Nanobody design against a Cereibacter gene transfer agent family protein

Target, a gene transfer agent family protein from Cereibacter: MSTVRGIPFEAAGTVRTLAFTTAAMVRYQRAAGETLIAGVLAVERDGFDAERVGRLVNAGLGGKLTEEEVFALIDAVGYTEAIRLIGRAFKEAFPVPEPKAAPDEASAPEAEPAGNGAGRSETIPTP

Starting nanobody, numbered sequentially along the chain: EVQLVESGGGLVQAGGSLRLSCVASGIIDDDLWMAWYRQPPGNERDWVATIVVEFTDYADSVKGRFTVSRDNAKNTLYLQMNSLEPEDTATYYCWDLLRNIWGQGTLVTVSS

Predicted complex (target, then binder):
Amino acid sequence: MSTVRGIPFEAAGTVRTLAFTTAAMVRYQRAAGETLIAGVLAVERDGFDAERVGRLVNAGLGGKLTEEEVFALIDAVGYTEAIRLIGRAFKEAFPVPEPKAAPDEASAPEAEPAGNGAGRSETIPTP
Amino acid sequence: EVQLVESGGGLVQAGGSLRLSCVASGIIDDDLWMAWYRQPPGNERDWVATIVVEFTDYADSVKGRFTVSRDNAKNTLYLQMNSLEPEDTATYYCWDLLRNIWGQGTLVTVSS
């Protein structure tokens, strides 16, 4: 059993758990020739890549499904749901730090000043 | 109801910098898969950058010049654009992939 929290979902009356453990990441890299992180970042580029989605799902389910079984599972839950499950499992594997209660006032630069100065952007002089 | 609002666009000279913001209004519990796209005048939308959690990737045309970052405390996604070129002129949109919502866009004009 993985120590990374898995995402439960139901397909065809069966409850399954998608988890991107270290073993899942290695399974994905061996099967796809790219890291799991690179694969997730590329899912939506130039349309949704069904082959990449299938490899991510299989790796997260333990890597024991055939291609036909994985594609049938994706068809049963739908492409949008499969991608949502991937995103949720990814977040569990790479959790975002909890935000603090008090925002940092200096965390983002202010919009450029609307003052009556010479420029419309930063204070850098124009040629 | 969740909405995305881009801001920070404007007119800038080539070689300049600009920082775009995409603020989510409302409670978002899985807005970790987002992207920036841009639509040059009279053209289709082109992919610019993707962020999933803290990981990012960029289109070749902007790599090294543009940086995506996120401030989760402010529900804000940023696009820092440096070394701007006239070809970067476009309306810039943020997209929440998992919710399939787009912002209304912010115009960036880069002059020679």

All structures and binding effects here are model predictions, and experiments might show something different.

Step 1. Binding was evaluated for E54Y, F55G and D57E, all in the binder's CDR2, which together were predicted to hurt it severely. Phe55 had rested against Ile37, Leu41, Phe90 and Phe94 of the target. Binder Asp57 had touched target Leu41 and formed a salt bridge with Arg45, while binder Glu54 only grazed target Pro97. The variant could not be placed reliably on the target. Stripping an aromatic ring from a hydrophobic patch was a plausible cause, though the swaps were not separated. The starting sequence remained the working design.

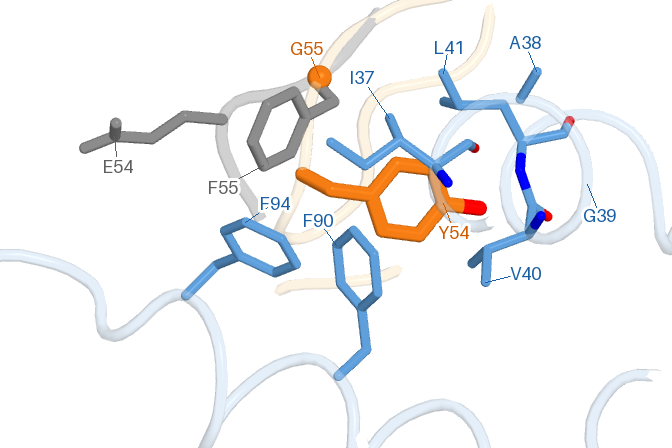
E54Y and F55G near target Ile37, Leu41, Phe90 and Phe94, with old side chains in gray, new ones in orange and target residues in blue. These views use one predicted model apiece and draw its polar contacts as dashes; the text goes by what most predictions agree on, which may be fewer bonds.

Step 2. In simulations of the complex, the variant with V52I, L98V and R99N was predicted to bind more favorably than the working design. In CDR2, Ile52 met the same target residues as valine had, Val40, Leu41 and Phe90, and its extra carbon may have filled that hydrophobic site more fully. In CDR3, Leu98 had touched target Ile83, whereas Val98 lay against Arg84. Neither side chain at binder position 99 made a lasting contact. The binder also moved a little, bringing its Thr50 against target Leu41 and its Glu54 against target Val96. The step did not show which swap mattered most, and all three were carried forward.

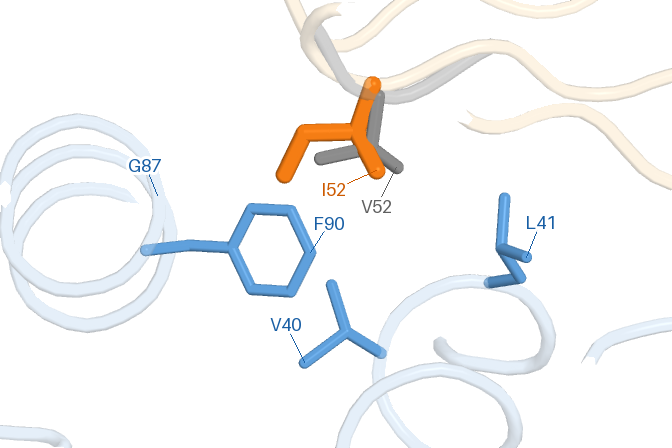
V52I beside target Val40, Leu41 and Phe90.

Step 3. The model suggested that F55L, D57A and W95N greatly hindered recognition of the target. Binder Leu55 still reached target Ile37, Leu41 and Phe90, but not Phe94. Binder Ala57 stayed against Leu41 and, having no charge, gave up the salt bridge to Arg45. In CDR3, Asn95 only brushed target Glu44, where tryptophan had rested. The binder settled differently and its Thr50 left Leu41. Several small losses may have added up, and the swaps were dropped.

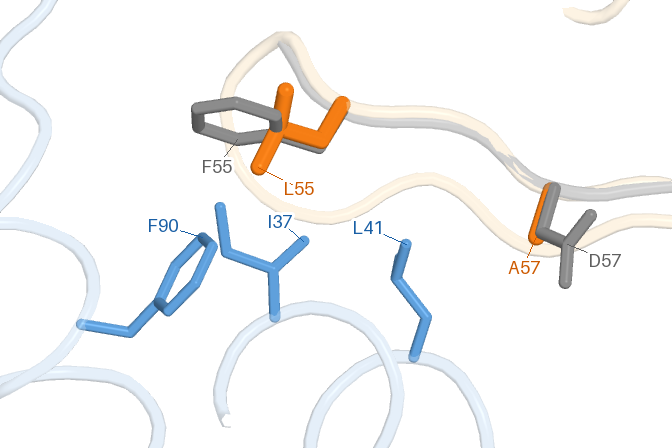
F55L and D57A with target Ile37, Leu41 and Phe90.

Step 4. Per the model, F55W impaired recognition of the target, and it was not kept. Tryptophan in this CDR2 position touched the same target residues as phenylalanine: Ile37, Leu41, Phe90 and Phe94. The contacts therefore did not explain the loss, although the larger double ring may have fitted the patch less comfortably.

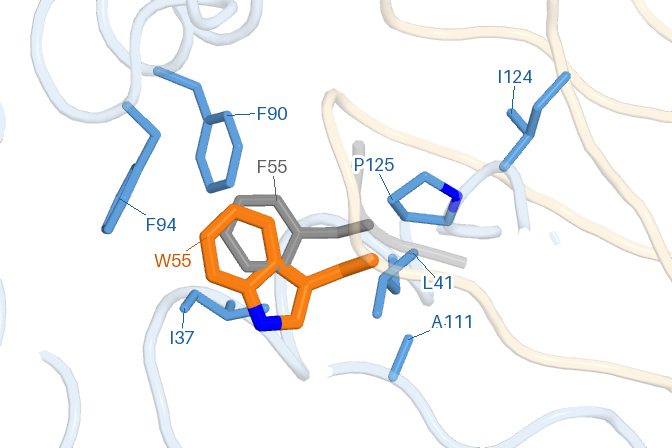
F55W among target Ile37, Leu41, Phe90 and Phe94.

Step 5. With L32I, I52T and D57I, predicted binding was sharply diminished. Leu32 in CDR1 had leaned on target Lys91. Threonine put a smaller, polar side chain where binder Ile52 had met target Val40, Leu41 and Phe90, and isoleucine at binder position 57 could not pair with the charge of target Arg45. No dependable arrangement of the complex emerged, so these explanations rested on the old contacts alone. The working design stayed as it was.

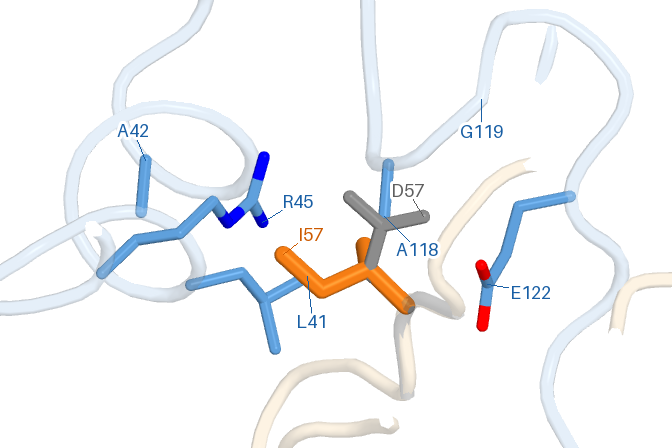
D57I near target Leu41 and Arg45.

Step 6. Binding was evaluated for D30Q, E54I and D57V, a set predicted to weaken it greatly. Asp30 in CDR1 had formed a salt bridge with target Lys91, but Gln30 found no stable partner. Binder Ile54 lost the contact that glutamate had made with target Val96, and binder Val57 kept Leu41 without the bridge to Arg45. As the binder moved, its Leu97 also left target Glu44. Removing acidic partners of the target's basic residues probably contributed, and the set was discarded.

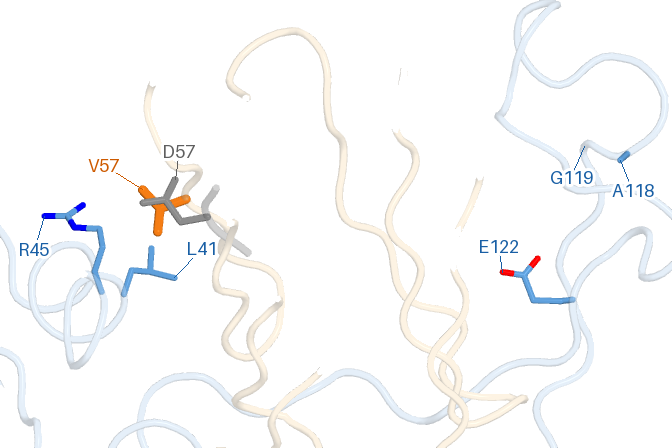
D57V beside target Leu41 and Arg45.

Step 7. In simulations, the variant with D30A, D57L and L97Y was predicted to bind far less favorably than the working design and was set aside. It again removed the aspartates paired with target Lys91 and Arg45. It also put a bulky ring in CDR3, where Leu97 had touched target Glu44. The model could not settle on a placement, so the cost of the lost charges could not be told apart from any effect of the tyrosine.

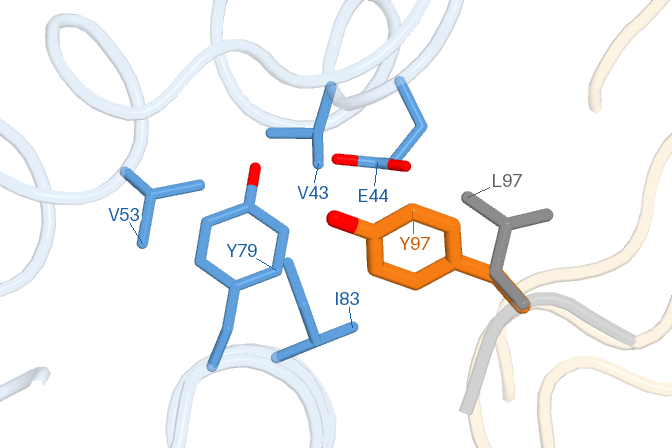
L97Y near target Val43, Glu44, Tyr79 and Ile83.

Step 8. The model suggested that I52V, F55G and D57S severely hindered recognition. All three shrank CDR2 side chains that had touched target Leu41. Glycine also removed the ring lying against target Ile37, Phe90 and Phe94, and serine removed the charge facing Arg45. The variant had no trustworthy placement, perhaps because too little of the loop's binding surface was left. None of the swaps was retained.

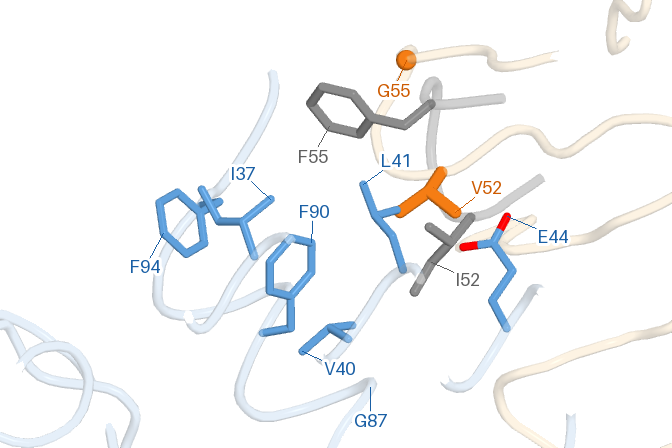
I52V and F55G with target Ile37, Val40, Leu41, Phe90 and Phe94.

Step 9. Per the model, N100R enhanced recognition of the target. Asn100 in CDR3 had made no persistent contact, whereas arginine formed a salt bridge with target Glu44 and lay against Thr80. Its length and positive charge apparently let it reach an acidic group that asparagine could not use. The binder readjusted, with its Trp95 and Leu97 drawing back from Glu44 and its Glu54 leaving target Val96, but the new pairing seemed to outweigh those losses. N100R joined the working design.

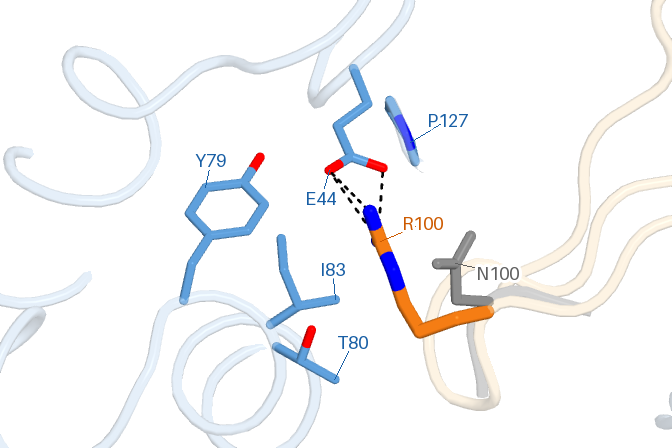
N100R with target Glu44, Thr80 and Ile83.

Step 10. With I51A, F55Y and D96A, predicted binding was diminished. Binder position 51 only skimmed target Leu41 before and after, and binder position 96 had no regular partner in either form. Tyr55 kept target Ile37, Phe90 and Phe94 but lost Leu41. In the slightly altered complex, framework Tyr37 of the binder gained a hydrogen bond to the backbone of target Arg45. That gain evidently did not compensate, and the swaps were dropped.

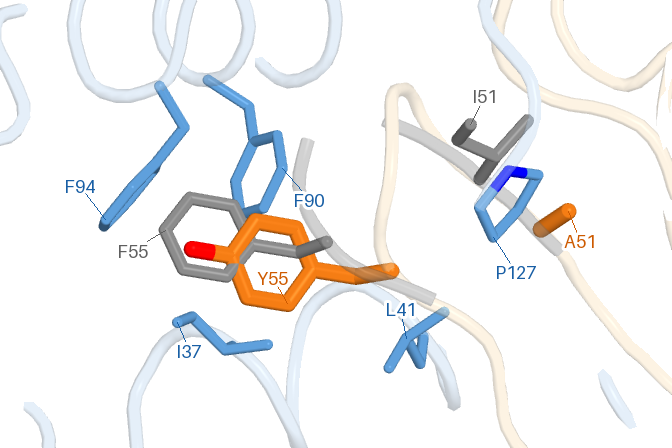
F55Y and I51A near target Ile37, Leu41, Phe90 and Phe94.

Step 11. Binding was evaluated for F55Y alone, which was predicted neither to help nor to hurt. Despite a small movement of the binder, tyrosine kept phenylalanine's contacts with target Ile37, Leu41, Phe90 and Phe94, so the patch seemed to tolerate the hydroxyl. This suggested that the loss in step 10 involved I51A or D96A, perhaps through the shape of the loops. Phe55 stayed in the working design.

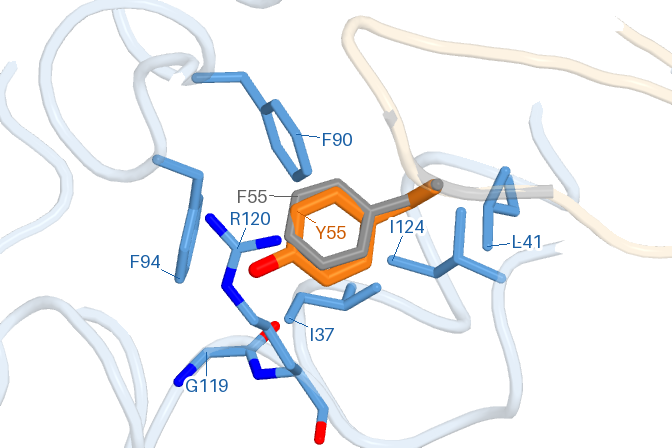
F55Y among target Ile37, Leu41, Phe90 and Phe94.

Step 12. In simulations, the variant with I52L, E54G and V98L was predicted to bind less favorably than the working design. Binder Leu52 held on to target Phe90 but lost Val40 and Leu41. Binder position 54 had no consistent contact either way, and binder Leu98 added target Ile83 to the existing contact with Arg84. Leucine is the same size as isoleucine but branches farther from the backbone, which may have suited position 52 less well. Glycine could also have loosened CDR2. The set was not adopted.

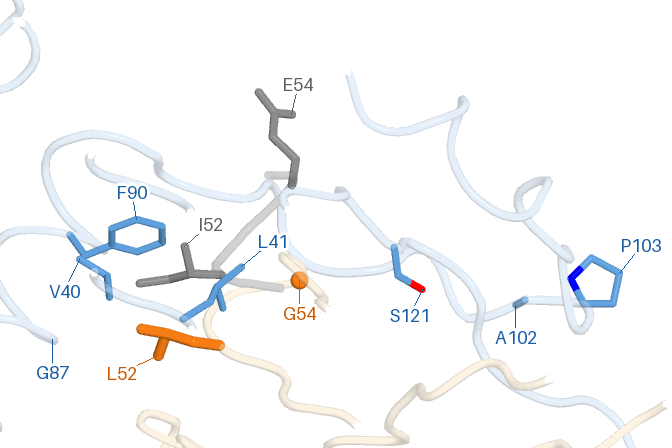
I52L and E54G with target Val40, Leu41 and Phe90.

Step 13. The model suggested that I52V alone hindered recognition. Valine still touched target Val40, Leu41 and Phe90, and a small repositioning even gave binder Trp95 a hydrogen bond to target Glu44 and brought binder Leu97 against it. The list of partners thus did not account for the loss, but a looser fit of the smaller side chain might have. Ile52 was retained, and the result supported its having contributed in step 2.

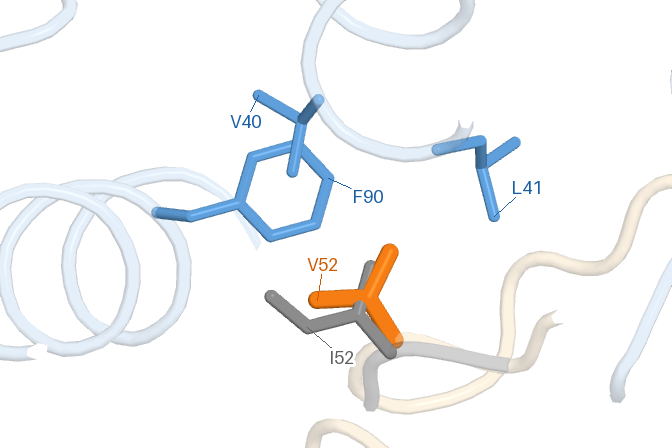
I52V beside target Val40, Leu41 and Phe90.

Step 14. Per the model, D31N, I52V and E54G strongly impaired recognition, and they were discarded. The binder moved somewhat, with its Val52 still against target Val40, Leu41 and Phe90. Neither position 31 in CDR1 nor position 54 in CDR2 engaged the target before or after. The larger loss than with I52V alone implied a further cost from one or both of those swaps, which the contacts did not explain.

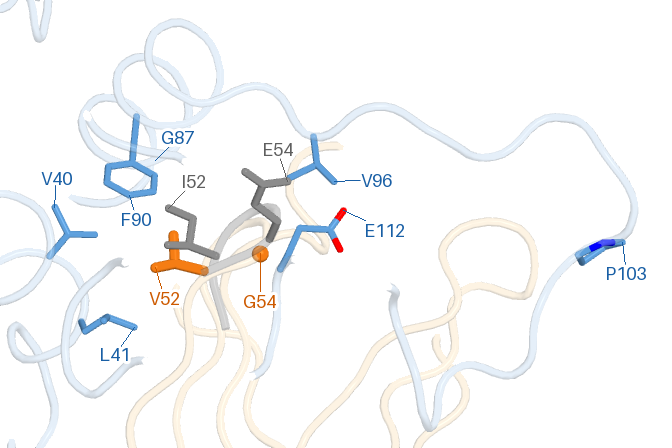
I52V and E54G near target Val40, Leu41, Phe90 and Val96.

Step 15. With L97R, predicted binding was essentially preserved. Leu97 in CDR3 had only glancing contact with target Val43, Glu44 and Ile83. Arginine formed a salt bridge with Glu44 and rested on Ile83, but the binder adopted a different orientation. Since binder Arg100 already paired with Glu44 in the working design, another positive charge may have had little to add. The swap was not carried forward.

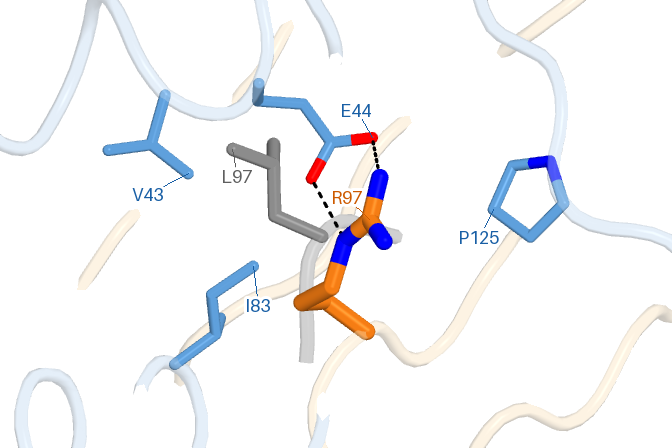
L97R with target Val43, Glu44 and Ile83.

Step 16. Binding was evaluated for D29E, L32D and I52K, which were predicted to hurt it badly. In CDR1, Asp29 had formed a salt bridge with target Arg88, and Leu32 had lain along target Lys91. Lysine at binder position 52 brought a charge to the hydrophobic site formed by target Val40, Leu41 and Phe90, where burying it would be costly. That was a likely culprit, but it was not isolated and no reliable complex was obtained. The working design was unchanged.

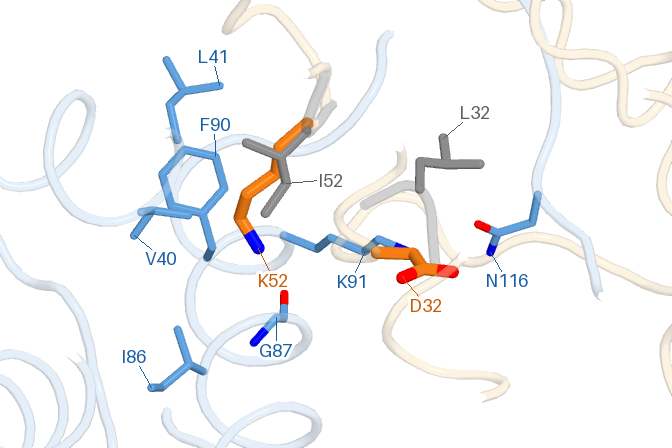
I52K and L32D near target Val40, Leu41, Phe90 and Lys91.

Step 17. In simulations, the variant with I27N, F55Y and L97Q was predicted to bind about as favorably as the working design. Position 27 in CDR1 had no firm contact in either form, and binder Tyr55 again covered target Ile37, Leu41, Phe90 and Phe94. Binder Gln97 replaced leucine's faint contacts with a hydrogen bond to target Glu44 as the binder moved slightly. The new bond may merely have replaced bonds to water, and the swaps were not kept.

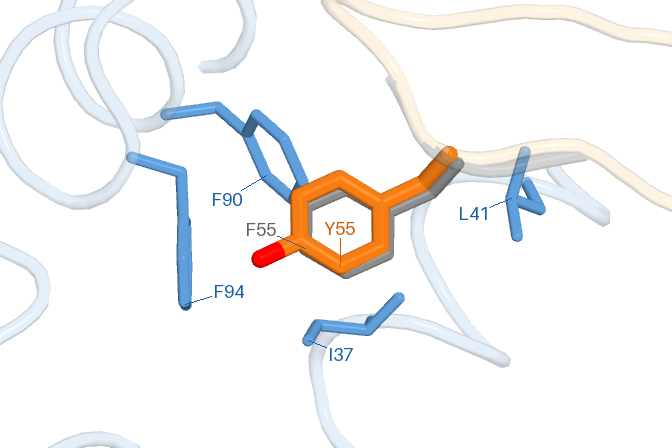
F55Y beside target Ile37, Leu41, Phe90 and Phe94.

Step 18. The model suggested that L97I had little effect on recognition. Like leucine, isoleucine in this CDR3 position only brushed target Glu44 and Ile83, and it no longer reached Val43. A small adjustment brought binder Glu54 against target Pro97. Binder position 97 appeared to be a tolerant spot at the edge of the interface, and leucine was left in place.

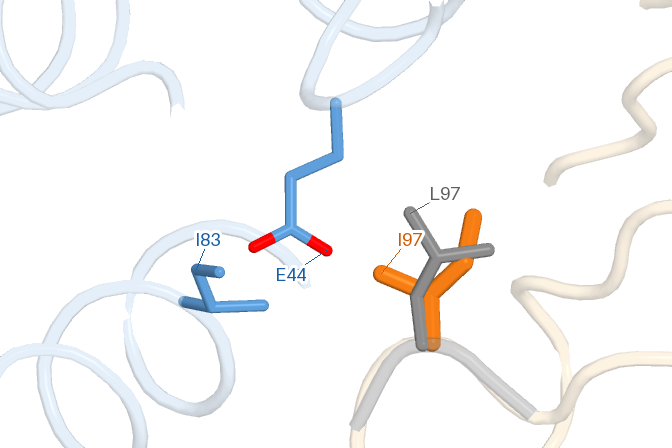
L97I near target Glu44 and Ile83.

Step 19. Per the model, W33V severely impaired recognition of the target. Trp33 in CDR1 had spread across target Val40, Val43, Ile83, Ile86 and Gly87. Valine held none of these contacts, and the binder took up another orientation. The broad ring appeared to be an anchor that a small hydrophobic side chain could not replace, and Trp33 was kept.

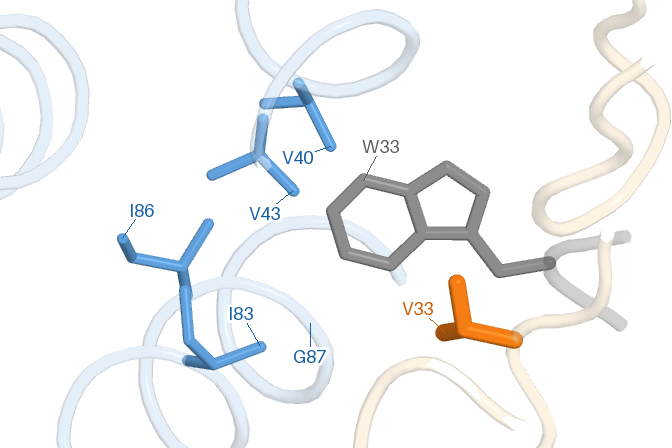
W33V with target Val40, Val43, Ile83, Ile86 and Gly87.

The best design overall came from step 9 and carried V52I, L98V, R99N and N100R. It was predicted to bind far better than the start, with a confidently modelled interface.

Final sequence: EVQLVESGGGLVQAGGSLRLSCVASGIIDDDLWMAWYRQPPGNERDWVATIIVEFTDYADSVKGRFTVSRDNAKNTLYLQMNSLEPEDTATYYCWDLVNRIWGQGTLVTVSS

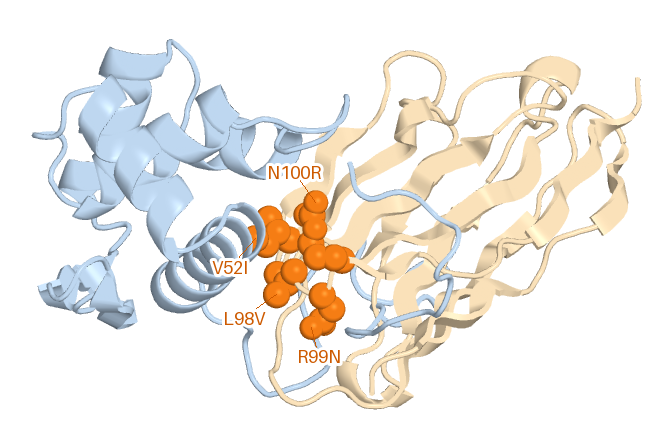
The whole final complex, with the target in pale blue, the binder in pale orange and the side chains that differ from the start as orange spheres.

The predictions favored a binder that covered the target's hydrophobic helical surface with closely fitting side chains. Binder position 33 needed the broad ring of tryptophan against target Val40, Val43, Ile83, Ile86 and Gly87. Isoleucine was preferred at position 52, against target Val40, Leu41 and Phe90, and phenylalanine or tyrosine at position 55, against target Ile37, Leu41, Phe90 and Phe94. Binder Thr50 and Val53 extended this surface, while Leu32 and Val98 lay against target Lys91 and Arg84.

Around that core, the predictions favored complementary charge, most clearly binder Arg100 opposite target Glu44. Binder Asp29 also paired with target Arg88. Asp57 looked prudent to keep, since every variant that replaced it fared far worse, although it was never changed alone and its salt bridge to target Arg45 was absent from the final complex. Binder position 97 accepted several side chains without gain.

The swaps to avoid on their own evidence were valine at binder position 33 or 52 and tryptophan at 55. Leucine, threonine or lysine at 52, and glycine or leucine at 55, were also suspect, though they were tried only alongside other swaps.